# Designing an antibody Fv against a HigA2-like protein

The target is a HigA2-like helix-turn-helix domain-containing protein.

Target sequence: MEIISLNNLDSAGIKTKLLYIINKIVEKNAWTQAFAAEKLGIDQPKVSQIKNGKIDGFSLERLLGFLKKLDHEITITMTESQEIKSEAEKVKHEVESQ

Starting Fv, numbered sequentially along each chain: VH: QVQLQESGPGLVKPSETLSLTCTVSGFSGNSNIIHWVRQAPGKGLEWLGVIFSPDDAEYNTPFTSRLTISVDTSKNQFSLKLSSVTAADTAVYYCARSVGLPLEHWGQGTLVTVSS VL: EIVLTQSPDFQSVTPKEKVTITCRASQSVEKLLHWYQQKPDQSPKLLIKHATESVSGIPSRFSGSGSGTDFTLTINSLEAEDAATYYCQQSENLPYTFGQGTKLEIK

All structures and outcomes here are computational predictions about the interface, not measurements.

## The heavy-chain loops around target T16, K17 and Y20

Mutant 1. Is predicted binding preserved, improved or reduced by H:S31V/H:F52Y/L:H50F/L:N93Y? (H: and L: mark the binder's heavy and light chains; target residues have no prefix.)

Result: Reduced, so the starting design stays. Originally, H:F52 rests against K17 and Y20 and L:H50 hydrogen-bonds to E27, while H:S31 and L:N93 only graze the target. Phenylalanine cannot supply that hydrogen bond, but the mutant cannot be placed reliably and no single mutation can be blamed.

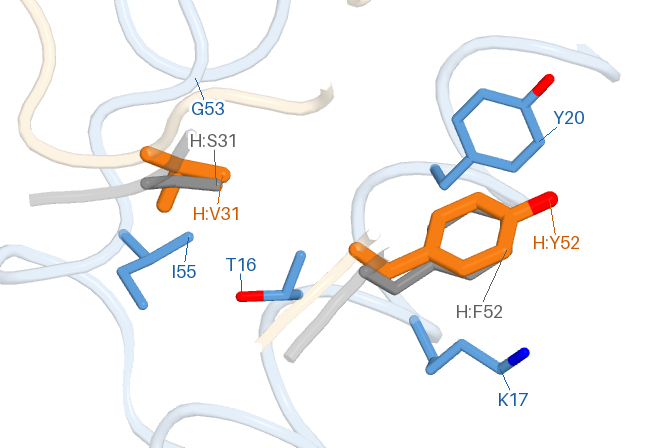
H:S31V and H:F52Y near T16, K17 and Y20, with old side chains gray, new ones orange and target residues blue. Only one of the repeated predictions is pictured each time, with dashes for its possible hydrogen bonds; the text goes by what most predictions agree on, which may be fewer bonds.

Mutant 2. Does H:V99W raise, lower or preserve predicted binding?

Result: Raises it, and this becomes the best design so far. Valine in CDR-H3 contacts N52, whereas tryptophan lies against T16, L19 and G53. The large ring probably helps by spanning two stretches of the target. CDR-H1 also gains hydrogen bonds, from H:N30 to the G53 and I55 backbone and from H:S31 to T16.

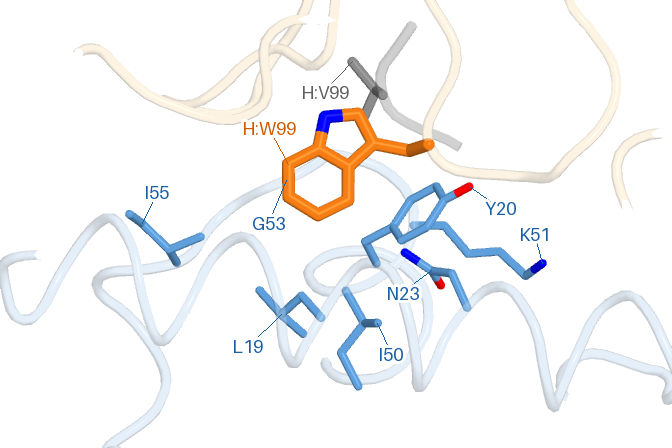
H:V99W among L19, Y20, N23, I50 and G53.

Mutant 3. What does H:F52Y/H:W99V do to predicted target engagement?

Result: Probably far weaker engagement, and the mutant is dropped. It removes the tryptophan ring and adds a hydroxyl to the CDR-H2 ring facing K17 and Y20. No dependable binding mode emerges, and either change could contribute.

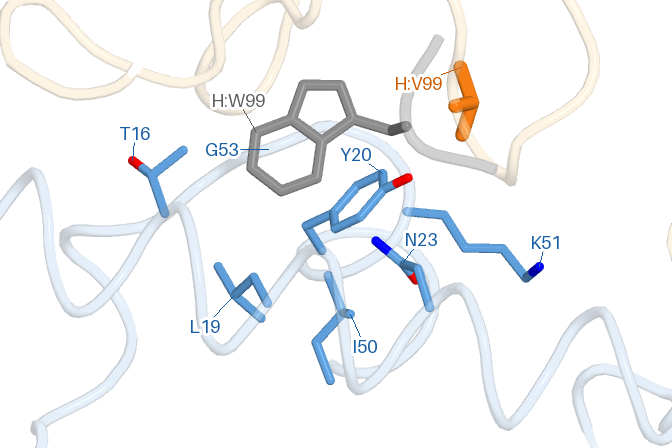
H:W99V near T16, L19 and G53, with the mutant laid onto the earlier design's pose.

Mutant 4. Is H:D56G predicted to be affinity-enhancing, affinity-reducing or neutral?

Result: Affinity-reducing in the model, so aspartate stays. H:D56 in CDR-H2 contacts L9 and forms a salt bridge with K17, while glycine hardly reaches either. Neighbouring residues gain contacts with A12 and T16, but these apparently cannot offset losing the charge pair and H:N30's bonds to the target backbone.

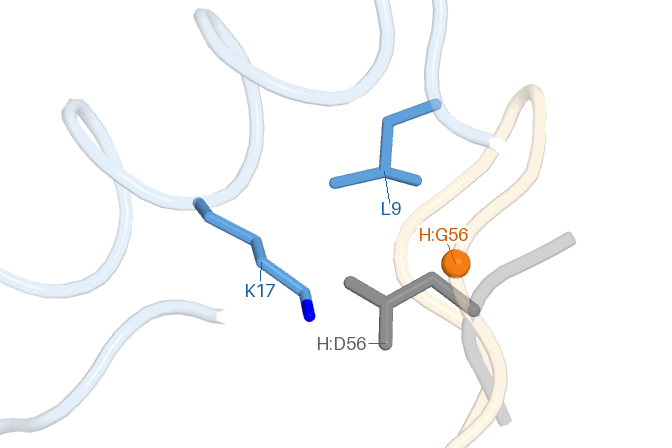
H:D56G beside L9 and K17.

## Both chains, from target N8 to K28

Mutant 5. In which direction does H:D55N/H:W99L/L:H50K/L:E53T push predicted binding?

Result: Nowhere much, and the best design so far stands. H:L99 only brushes the target, L:K50 touches E27 without histidine's hydrogen bond, and L:T53 makes no lasting contact. H:N55 sits against N8 as aspartate does. The contacts do not explain why these losses cost so little.

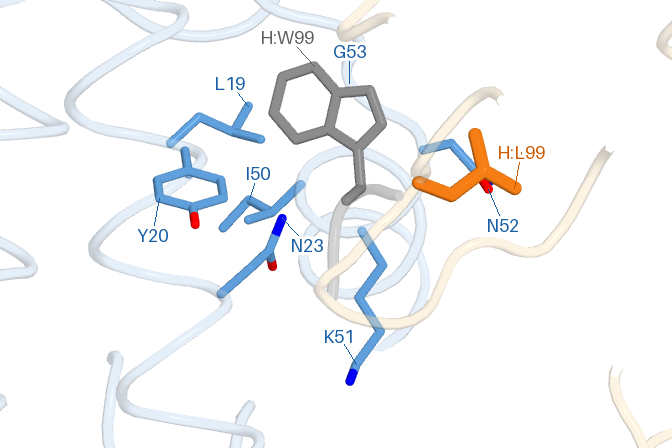
H:W99L near L19, N23, K51 and N52.

Mutant 6. Is H:S31L/H:D55R/L:E30K/L:S91D a good or bad idea for predicted binding?

Result: Neither, really; it holds about steady, and the mutant is not kept. H:R55 gains a hydrogen bond to the N8 backbone, and the L:D91 backbone gains one to K24. However, H:L31 trades hydrogen bonds for packing against T16 and G53, and L:K30 replaces a salt bridge to K28 with a like charge. Gains and losses plausibly cancel.

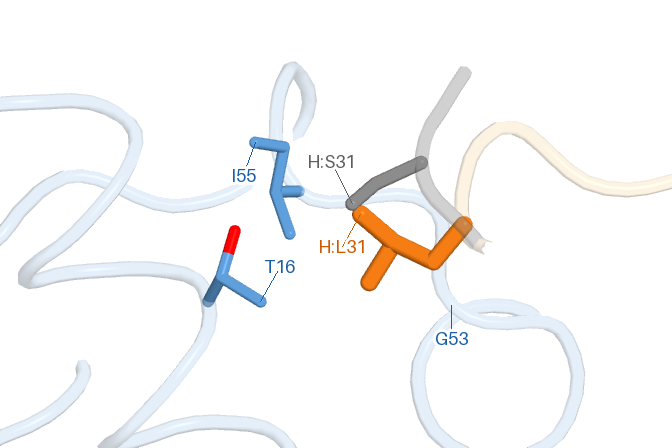
H:S31L beside T16, G53 and I55.

Mutant 7. Is predicted binding preserved, improved or reduced by H:W99V/H:L101M/L:L32Y/L:E92Y?

Result: Greatly reduced, and nothing carries forward. Beforehand, H:L101 and L:L32 lie along the helix bearing K24, and L:E92 pairs with K28. Removing that negative charge along with the tryptophan may be costly, but there is no trustworthy pose to check this against.

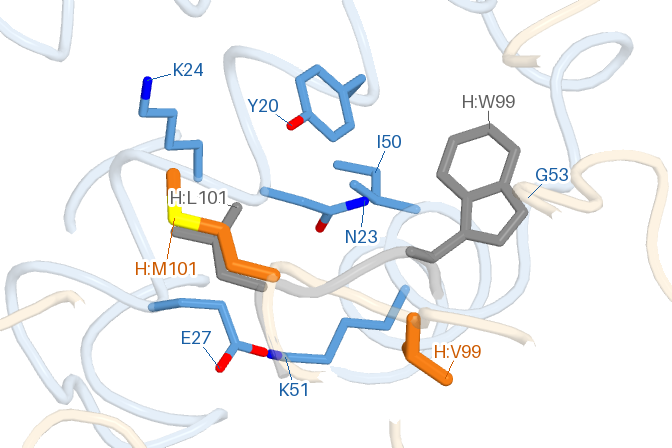
H:W99V and H:L101M near Y20, K24, E27 and G53, with the mutant laid onto the earlier design's pose.

Mutant 8. Does H:S31G/H:G100A/L:L94S/L:Y96L raise, lower or preserve predicted binding?

Result: Lowers it, so the mutant is set aside. H:G31 loses serine's hydrogen bonds to T16 and G53, and L:L96 lacks the hydroxyl for bonding to Y20. These losses seem the likelier causes, since H:G100 and L:L94 have only faint contacts to give up.

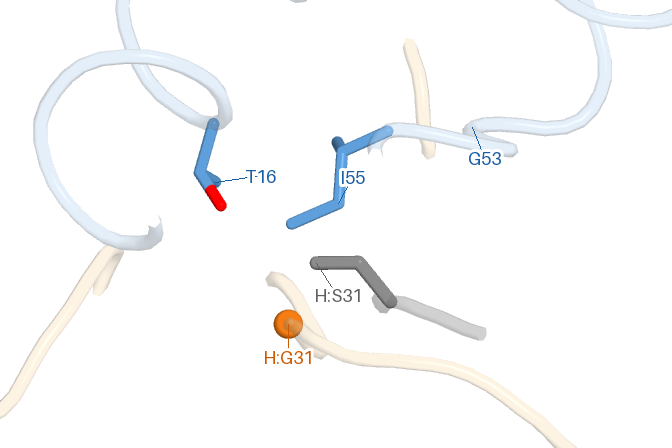
H:S31G beside T16, G53 and I55.

Mutant 9. What does H:S31A/H:L101M do to predicted target engagement?

Result: Probably stronger engagement, and both mutations join H:V99W. H:A31 keeps contact with I55 but gives up serine's hydrogen bonds. H:M101 loses leucine's contact with Y20, stays against K24 and E27, and hydrogen-bonds to E27 through its backbone. Flexible methionine may fit this helix better, though the two effects cannot be separated.

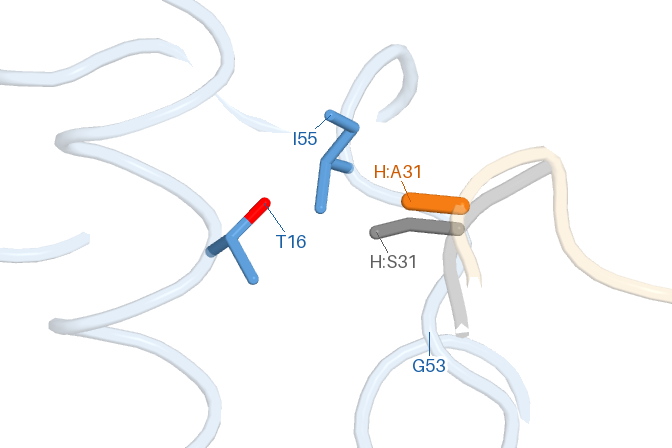
H:S31A beside T16, G53 and I55.

## The surface around target Y20

Mutant 10. Is H:I33L/H:F52E predicted to be affinity-enhancing, affinity-reducing or neutral?

Result: Strongly affinity-reducing in the model, and it is discarded. H:I33 and H:F52 together cover T16, K17 and Y20, whereas the mutant finds no convincing placement. Glutamate could in principle pair with K17, but this patch seems to need nonpolar cover.

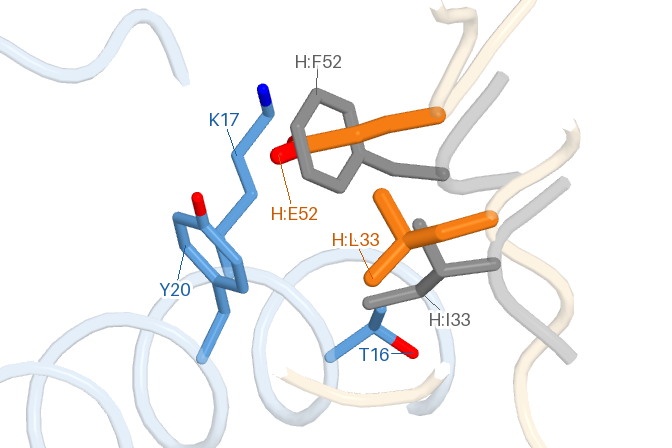
H:F52E and H:I33L facing T16, K17 and Y20.

Mutant 11. In which direction does H:I33M/H:F52V/H:M101Y/L:H50K push predicted binding?

Result: Sharply downward, so the best design so far is unchanged. The mutations alter both the packing around Y20 and the residues that hydrogen-bond to E27. Valine may be too short to replace the phenyl ring, but the modelled complex is too uncertain to assign a cause.

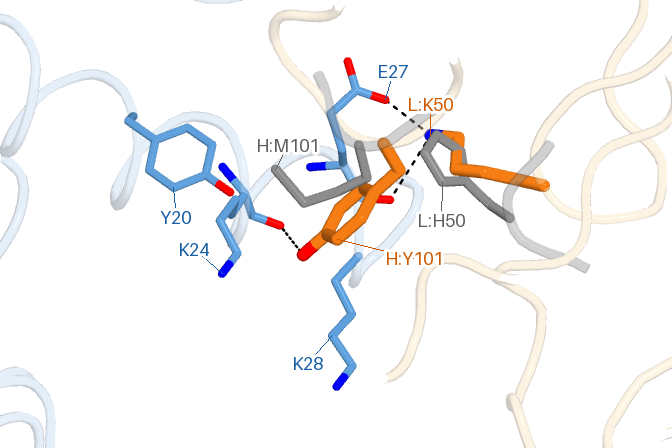
H:M101Y and L:H50K near Y20, K24, E27 and K28.

Mutant 12. Is H:W99N/L:K31W a good or bad idea for predicted binding?

Result: A bad idea; computed binding drops, and neither mutation is kept. H:N99 makes hydrogen bonds with N23 and N52 in place of tryptophan's broad packing on T16, L19, N52, G53 and I55. Neither L:K31 nor L:W31 holds a contact, so the lost nonpolar surface is the likelier cause.

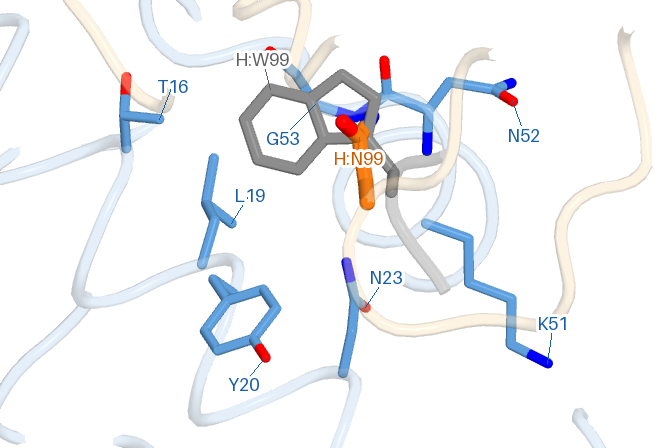
H:W99N among T16, L19, N23, N52 and G53.

## CDR-H1 and target N52 to D56

Mutant 13. Is predicted binding preserved, improved or reduced by H:G29Q/L:Y96L?

Result: Reduced, and the mutant is dropped. H:Q29 loses glycine's light touch on N52, G53 and K54, and neighbouring H:N30 loses its hydrogen bonds to G53, I55 and target D56. The bond from L:Y96 to Y20 also disappears again. Either a shifted loop or the missing tyrosine could be responsible.

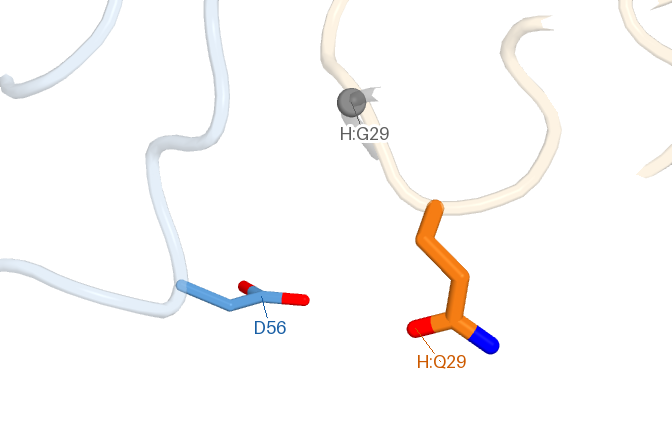
H:G29Q and target D56, with the old binder laid onto the new pose.

Mutant 14. Does H:N30K/H:D56W raise, lower or preserve predicted binding?

Result: Lowers it greatly, and neither mutation is adopted. H:N30 hydrogen-bonds to G53, I55 and target D56, while H:D56 pairs with K17. The mutant's position is unresolved, but tryptophan, like glycine, cannot form that salt bridge, which may explain part of the fall.

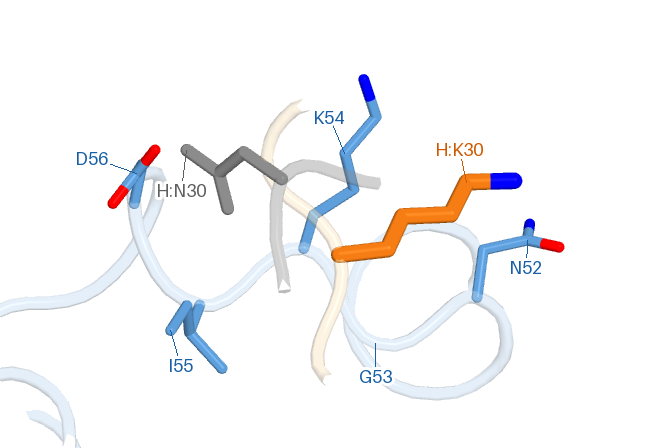
H:N30K beside target residues N52 to D56.

Mutant 15. What does H:S28L/H:F52T do to predicted target engagement?

Result: Probably far weaker engagement, so the best design so far stands. No reliable complex is obtained. Because H:S28 only skims N52, suspicion falls mainly on small, polar threonine replacing the ring against K17 and Y20.

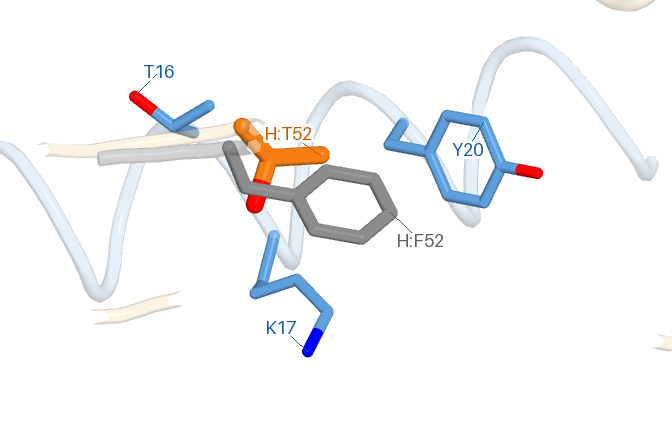
H:F52T near T16, K17 and Y20, with the mutant laid onto the earlier design's pose.

## The edges near target N8, E27 and G53

Mutant 16. Is H:D55N/L:H50N predicted to be affinity-enhancing, affinity-reducing or neutral?

Result: Affinity-enhancing in the model, and both mutations carry forward. Like the residues they replace, H:N55 rests on N8 and L:N50 hydrogen-bonds to E27. Elsewhere, the H:W99 backbone gains a bond to N23 and H:N30 loses one to G53. These small shifts do not clearly explain the gain.

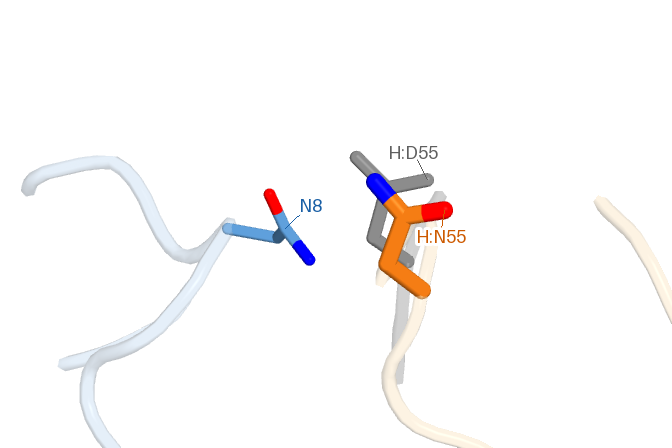
H:D55N beside N8.

Mutant 17. In which direction does H:N30R/H:R97S/L:K31F/L:L94S push predicted binding?

Result: Upward, and all four mutations are kept. Where L:K31 scarcely reaches the target, L:F31 packs against K28 and A30 and forms a backbone-to-backbone hydrogen bond with K28. Replacing a positive charge with a ring plausibly suits a site beside lysine.

H:R30 exchanges hydrogen bonds to I55 and target D56 for contact with G53, H:S97 loses arginine's bond to N52, and L:S94 loses a faint contact with Y20. Meanwhile, H:A31 bonds to the G53 backbone, and H:W99 trades contacts with T16 and N23 for Y20 and the I50 backbone. No single mutation can take the credit.

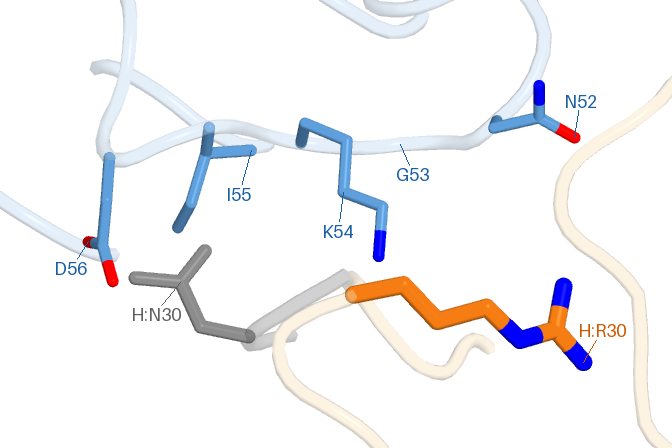
H:N30R beside target residues N52 to D56.

## The whole interface

Mutant 17 is the best design overall, with far better predicted binding than the start and a moderately confident interface. It carries H:N30R/H:S31A/H:D55N/H:R97S/H:V99W/H:L101M and L:K31F/L:H50N/L:L94S.

Final sequences: VH: QVQLQESGPGLVKPSETLSLTCTVSGFSGRANIIHWVRQAPGKGLEWLGVIFSPNDAEYNTPFTSRLTISVDTSKNQFSLKLSSVTAADTAVYYCASSWGMPLEHWGQGTLVTVSS VL: EIVLTQSPDFQSVTPKEKVTITCRASQSVEFLLHWYQQKPDQSPKLLIKNATESVSGIPSRFSGSGSGTDFTLTINSLEAEDAATYYCQQSENSPYTFGQGTKLEIK

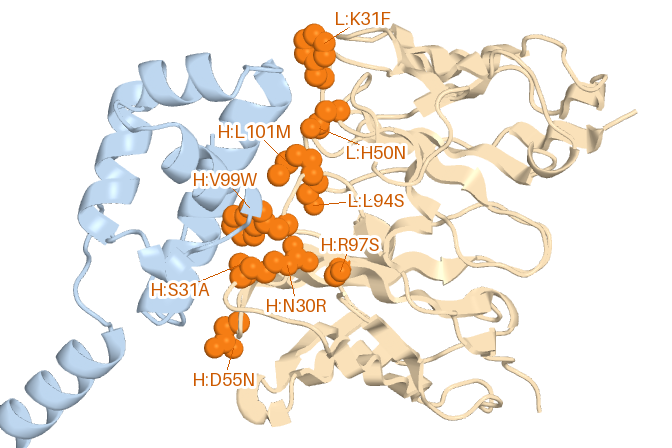
The final complex, with the target pale blue, the binder pale orange and side chains that differ from the start as orange spheres.

What does this target want from a binder? The predictions favor a nonpolar centre around Y20, formed by H:I33, H:F52, H:W99 and H:M101. Tryptophan at H:99 has the clearest support, although leucine is tolerated in one combination. Every mutant that replaces H:F52 fares worse, even with tyrosine, though none changes it alone.

Around that centre, they favor acidic side chains facing the target's lysines: H:D56 and H:E58 at K17, and L:E92 at K28. Of these, only H:D56 is tested in isolation. The best design also places a hydrogen-bonding amide, L:N50, at E27 and nonpolar L:F31 and L:L32 against K28.

The predictions argue against losing the phenyl ring at H:52, putting a small or polar residue at H:99, or removing the charge at H:56. More tentatively, they favor keeping L:Y96, since both mutants with leucine there fall behind.